A phenylalanine sits midway along a helix of the molybdenum-pterin-binding protein MopA from Thermodesulfobacteriota. That helix and a neighbouring strand form the target site for a 93-residue minibinder.

Target sequence: MSNKKFDMSGKLFIHMEDGKPLDFESIDLLEQVGIHGSIARTAREIGISYPKVWHTIDYLNRLSEKPLVVKSAGGRGGGGGTTLTEEGRKFLKRYRSIQRTHMRFIRQMEDRFFMK

Starting binder: SNVIRIIFEFQNPPAIELLKNALSGDGDDDSSKILKEFFKDLVKFLVEVMKELRDDDDDDDDDDDDELLKRAKKIVEELVEEFEDDDDDDDDD

Predicted complex (target, then binder):
């Protein structure tokens, strides 16, 4: 009897040269800050605490040689303005491509080694 | 240079045991085939990730692709050593 089908999950951690891993949740937050233009709005819209979003963005911004976000004067709808830099947009595009590659790999492993 | 660490969490113990048997060499021919295909796909995945992490405008050098393949294989070899319980099984008699 084929018992319960096998499920595979995996997490990809990319260690940057200075050491802390990146995960997809942090990348999701960066993208949402870029969409909403505000850390405070992002926290409200997602239902995550303001300090968590702020610390995640601060961490990502420090990882990069060039800032991934910058503050801008005059918020659109309050809470100050935060915008993605060119480097921030390149970073998101690259990491989303890696995310798609990772998800494809996981599906391939599940299909090949752990029956559907 | 960037370091890639991949952590896999298997949700099903029989799948974990199947993979461990293939790595230990105690399995049959099907286990060896599974192991070979797993690491082949893992190497391809690592090469794709490293290409995405490289932001140097594609020198288009074939040596660069060979370097990525070499690095991916080394990462996989180190991963295999961590899965094997007896990576030093020169058990002296």
């Amino acid at each position: 009897m084929s018992n319960k089908k096998f499920d595979m999950s995996g997490k990809l951690f990319i260690h940057m040269e200075d050491g802390k891993p990146l995960d997809f949740e942090s990348i999701d937050l960066l993208e949402q800050v870029g969409i909403h233009g505000s850390i405070a709005r992002t926290a409200r819209e997602i239902g995550i605490s303001y300090p968590k979003v702020w610390h995640t963005i601060d961490y990502l911004n420090r990882l990069s040689e060039k800032p991934l976000v910058v503050k801008s004067a005059g918020g659109r709808g309050g809470g100050g303005g935060t915008t993605l830099t060119e480097e921030g947009r390149k970073f998101l595009k690259r990491y989303r491509s890696i995310q798609r590659t990772h998800m494809r790999f996981i599906r391939q492993m599940e299909d090949r080694f752990f029956m559907k | 240079s960037n370091v890639i660490r991949i952590i896999f969490e298997f949700q099903n113990p029989p799948a974990i045991e199947l993979l461990k048997n293939a790595l230990s060499g105690d399995g049959d021919d099907d286990s060896s085939k599974i192991l070979k295909e797993f690491f082949k796909d893992l190497v391809k995945f690592l090469v794709e990730v490293m290409k995405e992490l490289r932001d140097d405008d594609d020198d288009d050098d074939d040596d660069d692709d060979d370097e990525l393949l070499k690095r991916a294989k080394k990462i996989v070899e180190e991963l295999v050593e961590e899965f094997e319980d007896d990576d030093d099984d020169d058990d002296d008699d």

The binder's first strand lies along the target's strand, and its second helix faces the target helix bearing that phenylalanine, Phe105. Every structure and effect here comes from a computer prediction, not a measurement.

## Strand and helix together

Q: Would R5E, I6L and E52Q help or hurt the predicted interaction?

A: Neither, really. Binder Glu5 hydrogen-bonds to target His15, and binder Gln52 trades a hydrogen bond with target Arg94 for bonds to Ile98 and Thr101. The starting design remains the current lead.

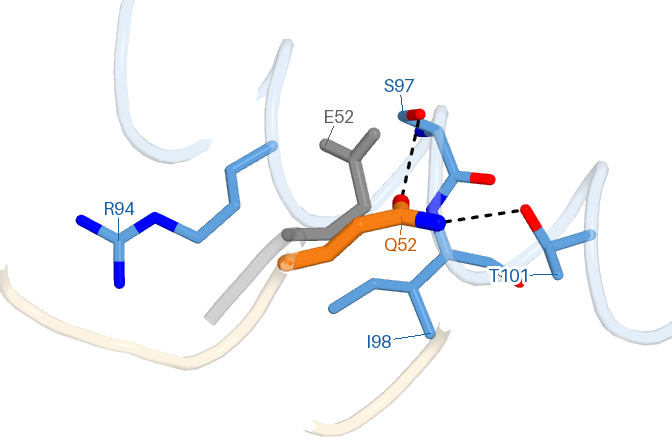
E52Q near target Arg94, Ser97, Ile98 and Thr101, with the old side chain gray, the new orange and target residues blue. Throughout, dashed lines are the polar contacts of just the one model drawn; only those that persist from model to model count as bonds in the text.

## Adding a hydroxyl

Q: For predicted binding, is F8Y an upgrade or a downgrade?

A: An upgrade, and the variant becomes the current lead. Binder Phe8 touches target Gly10, Phe105 and Ile106. Tyrosine gives up Ile106, adds Lys11 and Leu12, and hydrogen-bonds to His102. It probably suits this spot by offering both a ring for packing and a polar tip for the histidine.

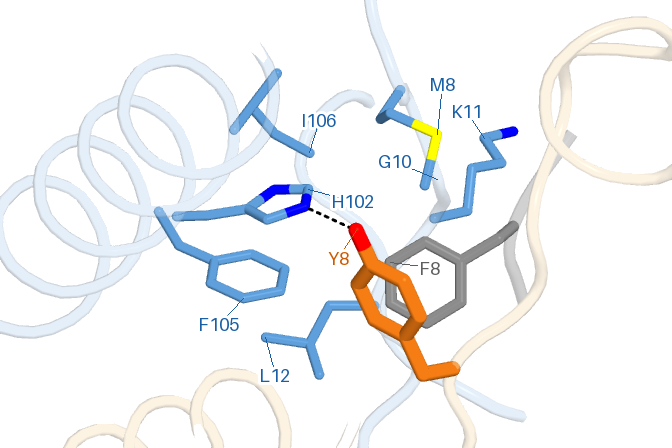
F8Y among target Gly10, Leu12, His102 and Phe105, with the old binder laid onto the new pose.

## Leucine and proline

Q: Is predicted binding lost with E9L and E52P?

A: Yes, it declines sharply, and the model cannot place the binder reliably. In the current lead, Glu9 pairs with target Lys11's backbone and Glu52 hydrogen-bonds to target Ser97. Proline cannot make that side-chain bond and may distort the helix, though either edit could be responsible.

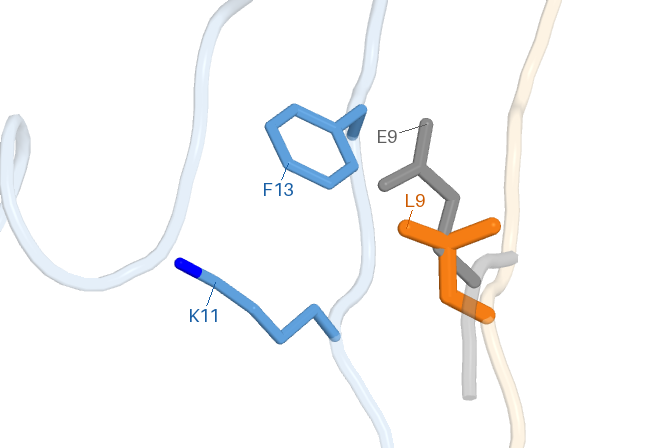
E9L beside target Lys11 and Phe13.

## One carbon fewer

Q: Can I6V be regarded as beneficial for modelled engagement of the target?

A: No, it is inconsequential and is left behind. Binder Ile6 only grazes the target strand around Leu12 and Phe13, as does valine, so little seems to be at stake.

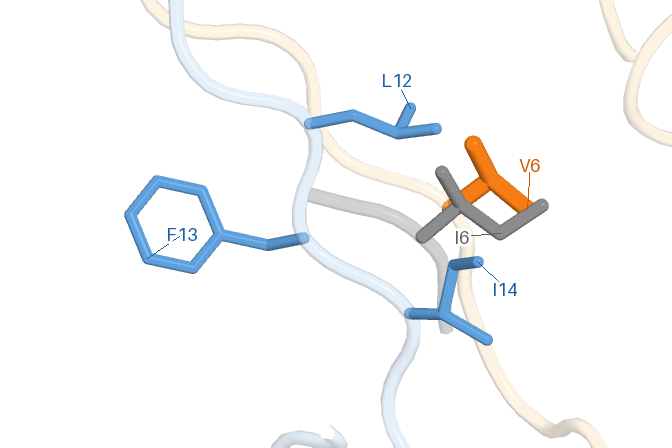
I6V beside target Leu12, Phe13 and Ile14.

## Two rings and a valine

Q: What do V3Y, R5V and L53F do to the complex's predicted strength?

A: They weaken it greatly, leaving no trustworthy pose. Binder Val3 and Leu53 both rest against target Ile14 in the current lead, while Arg5 lies on target His15. Two larger rings might crowd that corner, but the edits cannot be separated.

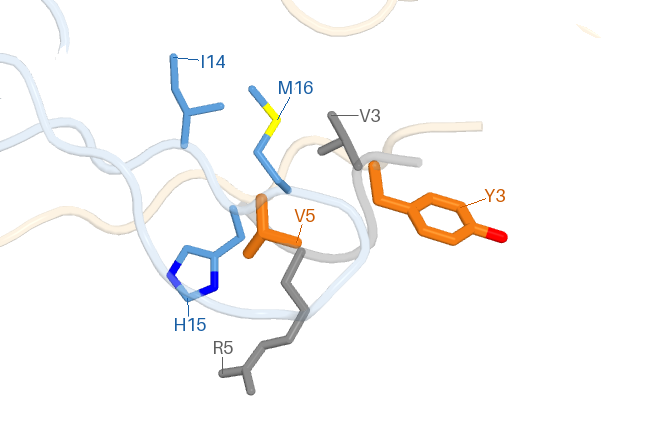
R5V and V3Y near target Ile14, His15 and Met16.

## Alanine in the strand

Q: Tell me whether I7A affects predicted binding.

A: It seems to: binding improves, and the edit is kept. Binder Ala7 retains the backbone hydrogen bond to target Phe13 but loses isoleucine's packing against Phe13 and His15. The contacts don't explain the gain, but bulk appears unnecessary here.

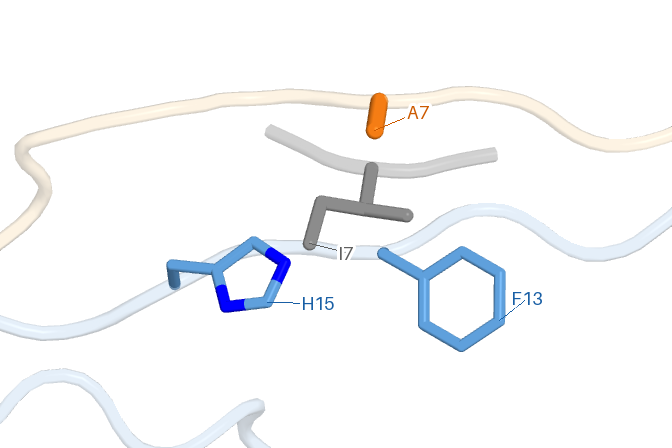
I7A opposite target Phe13 and His15.

## Around the first helix

Q: Would E9K, A15F and L18Y help or hurt the modelled interaction?

A: Help, and all three join the current lead. Binder Lys9 keeps glutamate's contacts. Binder Phe15 reaches target Phe6 as well as Met8, and binder Tyr18 meets target Phe6 where leucine met Phe113. Aromatic packing on this greasy loop may contribute, as may a new salt bridge from binder Asp55 to target Arg94.

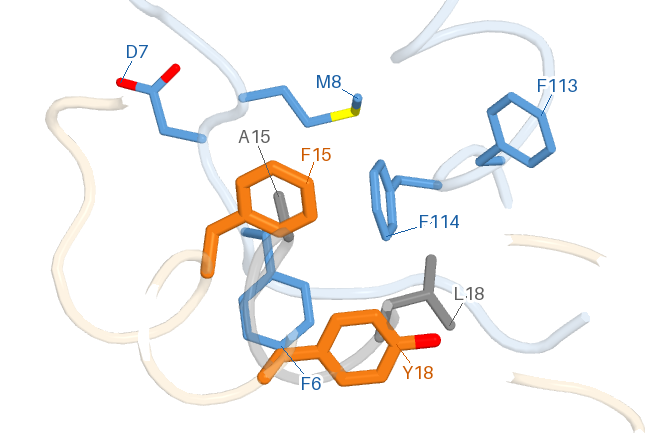
A15F and L18Y near target Phe6, Met8 and Phe113.

## Trimming the second helix

Q: Is I34V a predicted upgrade or downgrade for binding?

A: Neither; a sideways move, and not adopted. Binder Val34 touches target Phe113 just as isoleucine does, suggesting the extra carbon is dispensable.

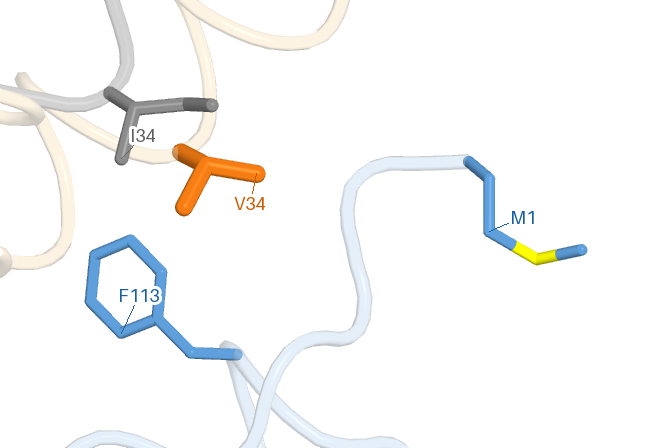
I34V beside target Phe113.

## Serine and tyrosine

Q: Is modelled binding lost with N12S and F15Y?

A: Yes, it declines. Binder Ser12 stays against target Asp7, as asparagine does, but binder Tyr15 keeps only target Met8 and loses Phe6. A hydroxyl may be unwelcome in this nonpolar patch, although the serine could share the blame.

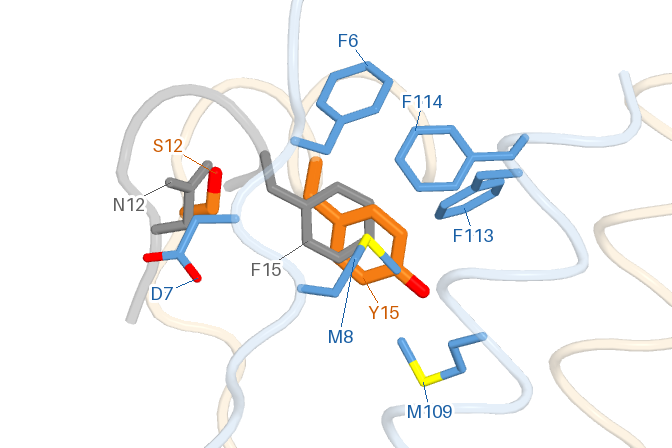
F15Y and N12S near target Phe6, Asp7 and Met8.

## A shorter branch

Q: Can L53V be regarded as beneficial for predicted engagement?

A: No, it is severely detrimental. Binder Leu53 nestles among target Ile14, Tyr95 and Ile98, where strand meets helix. Valine loses Tyr95 and merely brushes the isoleucines, so leucine's reach and shape probably matter.

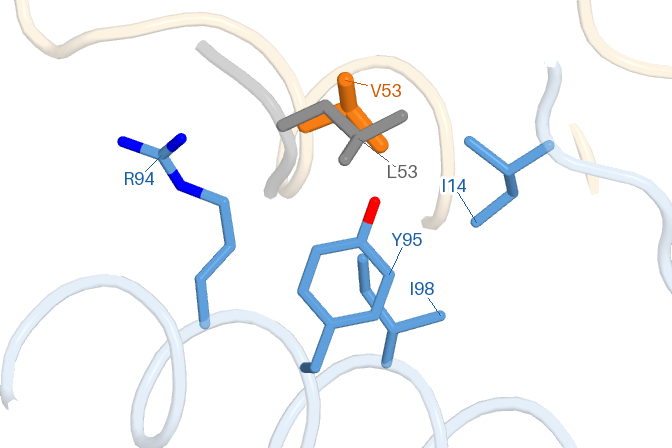
L53V among target Ile14, Arg94, Tyr95 and Ile98.

## Three nonpolar replacements

Q: What do S1F, I4V and E37V do to the complex's computed strength?

A: They weaken it. Binder Phe1 packs against target Met16 and Phe91, where serine scarcely makes contact, and binder Val37 gains target Arg112. Binder Val4 keeps its backbone bond to target His15 but stops packing on it. These mixed changes single out no cause.

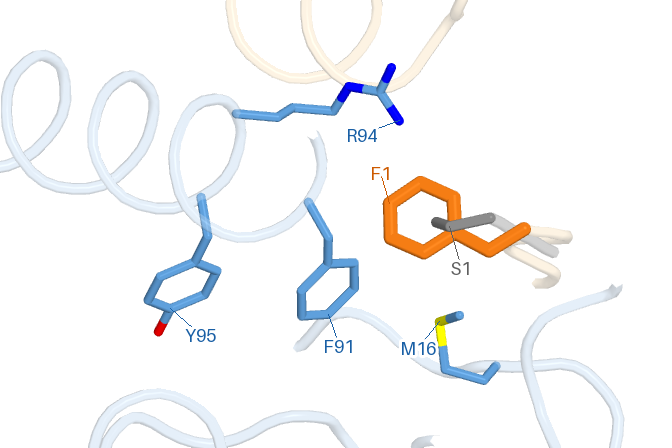
S1F near target Met16 and Phe91.

## Three polar replacements

Q: Tell me whether R5Q, F45N and R54D affect modelled binding.

A: They seem to: binding weakens drastically, and the binder's placement becomes uncertain. In the current lead, Arg5 lies on target His15, Arg54 has no lasting contact, and Phe45 covers target Thr101, His102 and Phe105. Losing that central ring is a plausible but unproven cause.

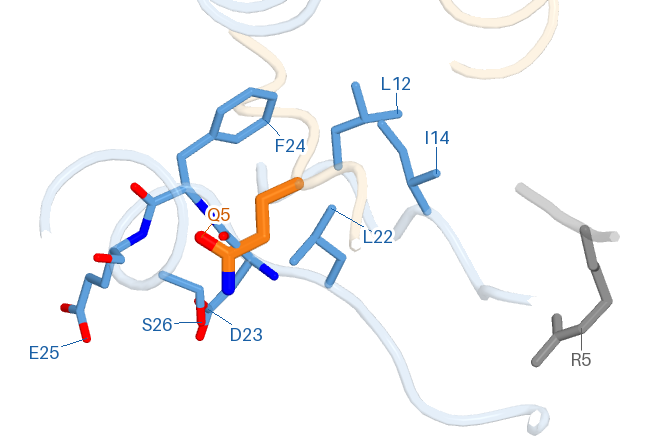
R5Q with target Leu12, Ile14 and Leu22 to Ser26, the variant laid onto the earlier design's pose.

## Exchanging ring positions

Q: Would I4H, Y8S and I34Y help or hurt the predicted interaction?

A: Hurt, badly, with no dependable pose. Serine is presumably too short to replace binder Tyr8's packing and bond to target His102. However, the other edits also replace contacting residues: binder Ile4 against target His15 to Glu17, and binder Ile34 against target Phe113.

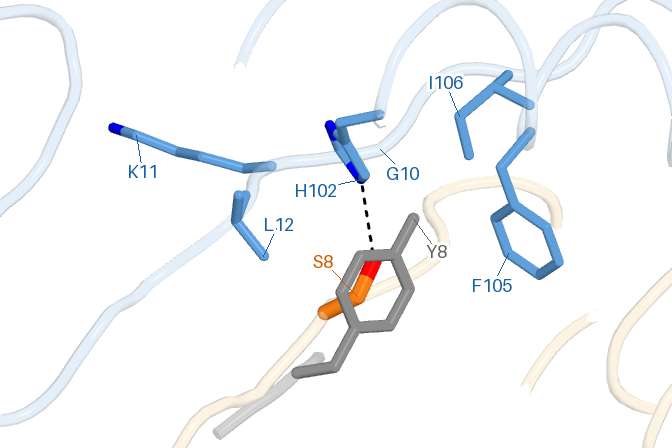
Y8S among target Gly10, Leu12, His102 and Phe105.

## Terminus and helix

Q: For predicted binding, is the S1F and E48T variant an upgrade or a downgrade?

A: A downgrade. Binder Phe1 now finds target Met16 and Leu63, while binder Thr48 keeps glutamate's contact with target Thr101. The contacts don't explain the decline; both S1F variants fare worse, but neither isolates that edit.

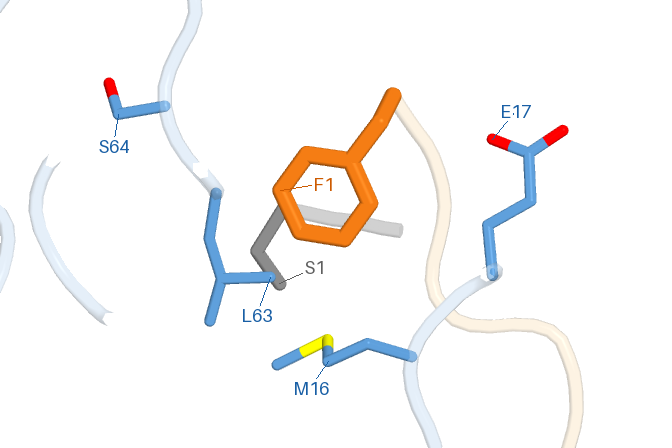
S1F near target Met16 and Leu63, with the old binder laid onto the new pose.

## Along the second helix

Q: Is predicted binding lost with F38V and E52Q?

A: No, it's gained, and both edits enter the current lead. Binder Val38 touches target Met109 and Phe113, where phenylalanine reaches only Met109. Binder Gln52 keeps glutamate's hydrogen bonds to target Ser97, Ile98 and Thr101, adding packing on Ser97. The helices may fit together better, though neither edit is tested alone.

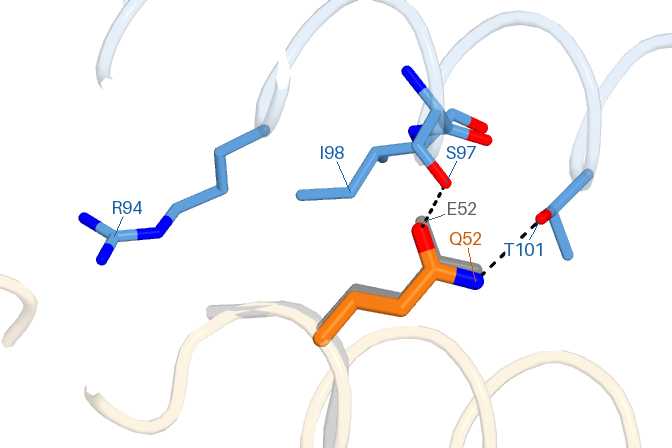
E52Q beside target Ser97, Ile98 and Thr101.

## Strand and loop

Q: Can A7S and Q11E be regarded as beneficial for computed engagement?

A: No, they are inconsequential and are dropped. Binder Ser7 swaps packing on target Phe13 for a hydrogen bond to His15, while binder Glu11 matches glutamine's contacts with target Ser9 to Lys11. Both keep their backbone bonds, which may matter more.

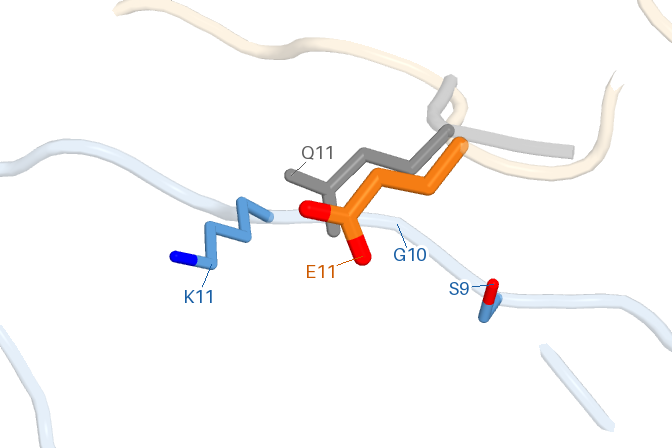
Q11E beside target Ser9, Gly10 and Lys11.

## Threonine in the loop

Q: What does N12T do to the complex's predicted strength?

A: Nothing notable, so the current lead stands. Binder Thr12 keeps asparagine's bond to target Asp7's backbone and adds bonds to Ser9, but no longer packs on Asp7. Extra hydrogen bonds need not bring a gain.

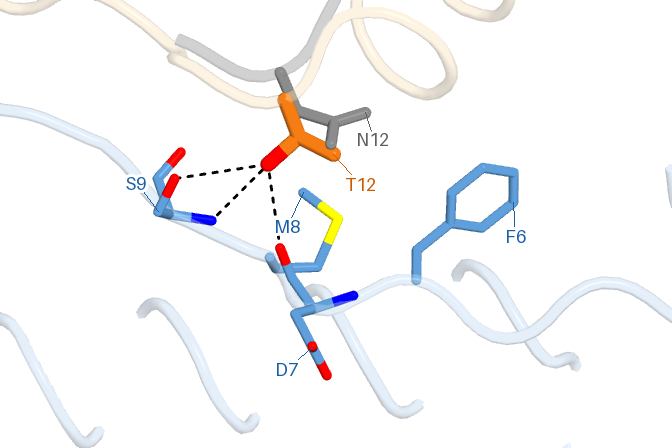
N12T beside target Asp7 and Ser9.

## What the target wants

The best design carries I7A, F8Y, E9K, A15F, L18Y, F38V and E52Q. It has a confidently modelled interface and far better predicted binding than the start.

Final binder: SNVIRIAYKFQNPPFIEYLKNALSGDGDDDSSKILKEVFKDLVKFLVEVMKQLRDDDDDDDDDDDDELLKRAKKIVEELVEEFEDDDDDDDDD

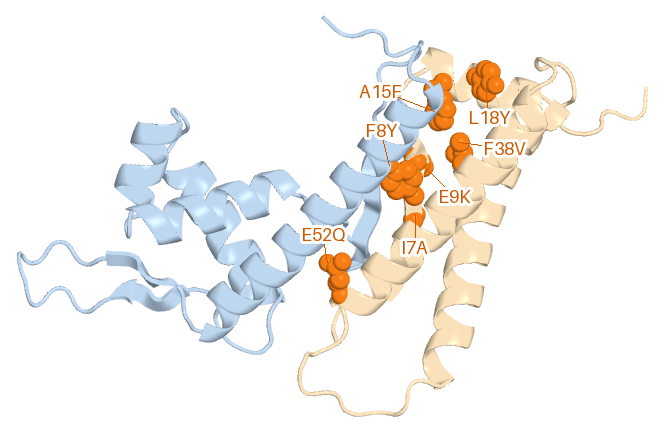
The final complex, with target pale blue, binder pale orange and side chains differing from the start as orange spheres.

The predictions favor a binder strand paired backbone to backbone with target Ser9 to Glu17, with a small residue at binder position 7 and tyrosine at 8 to reach target His102. They favor leucine at binder position 53, against target Tyr95 and Ile98.

Evidence from combined edits, which is less certain, supports binder Phe45 over target Phe105, binder Phe15 and Tyr18 on target Phe6, binder Val38 by target Met109 and Phe113, and binder Gln52 bonding to target Ser97 and Thr101. Binder positions 6, 12 and 34 tolerate conservative edits.

Above all, the predictions argue against shortening binder Leu53. More tentatively, they discourage small polar residues at binder positions 8 and 45, proline at 52, tyrosine at 15 and phenylalanine at 1.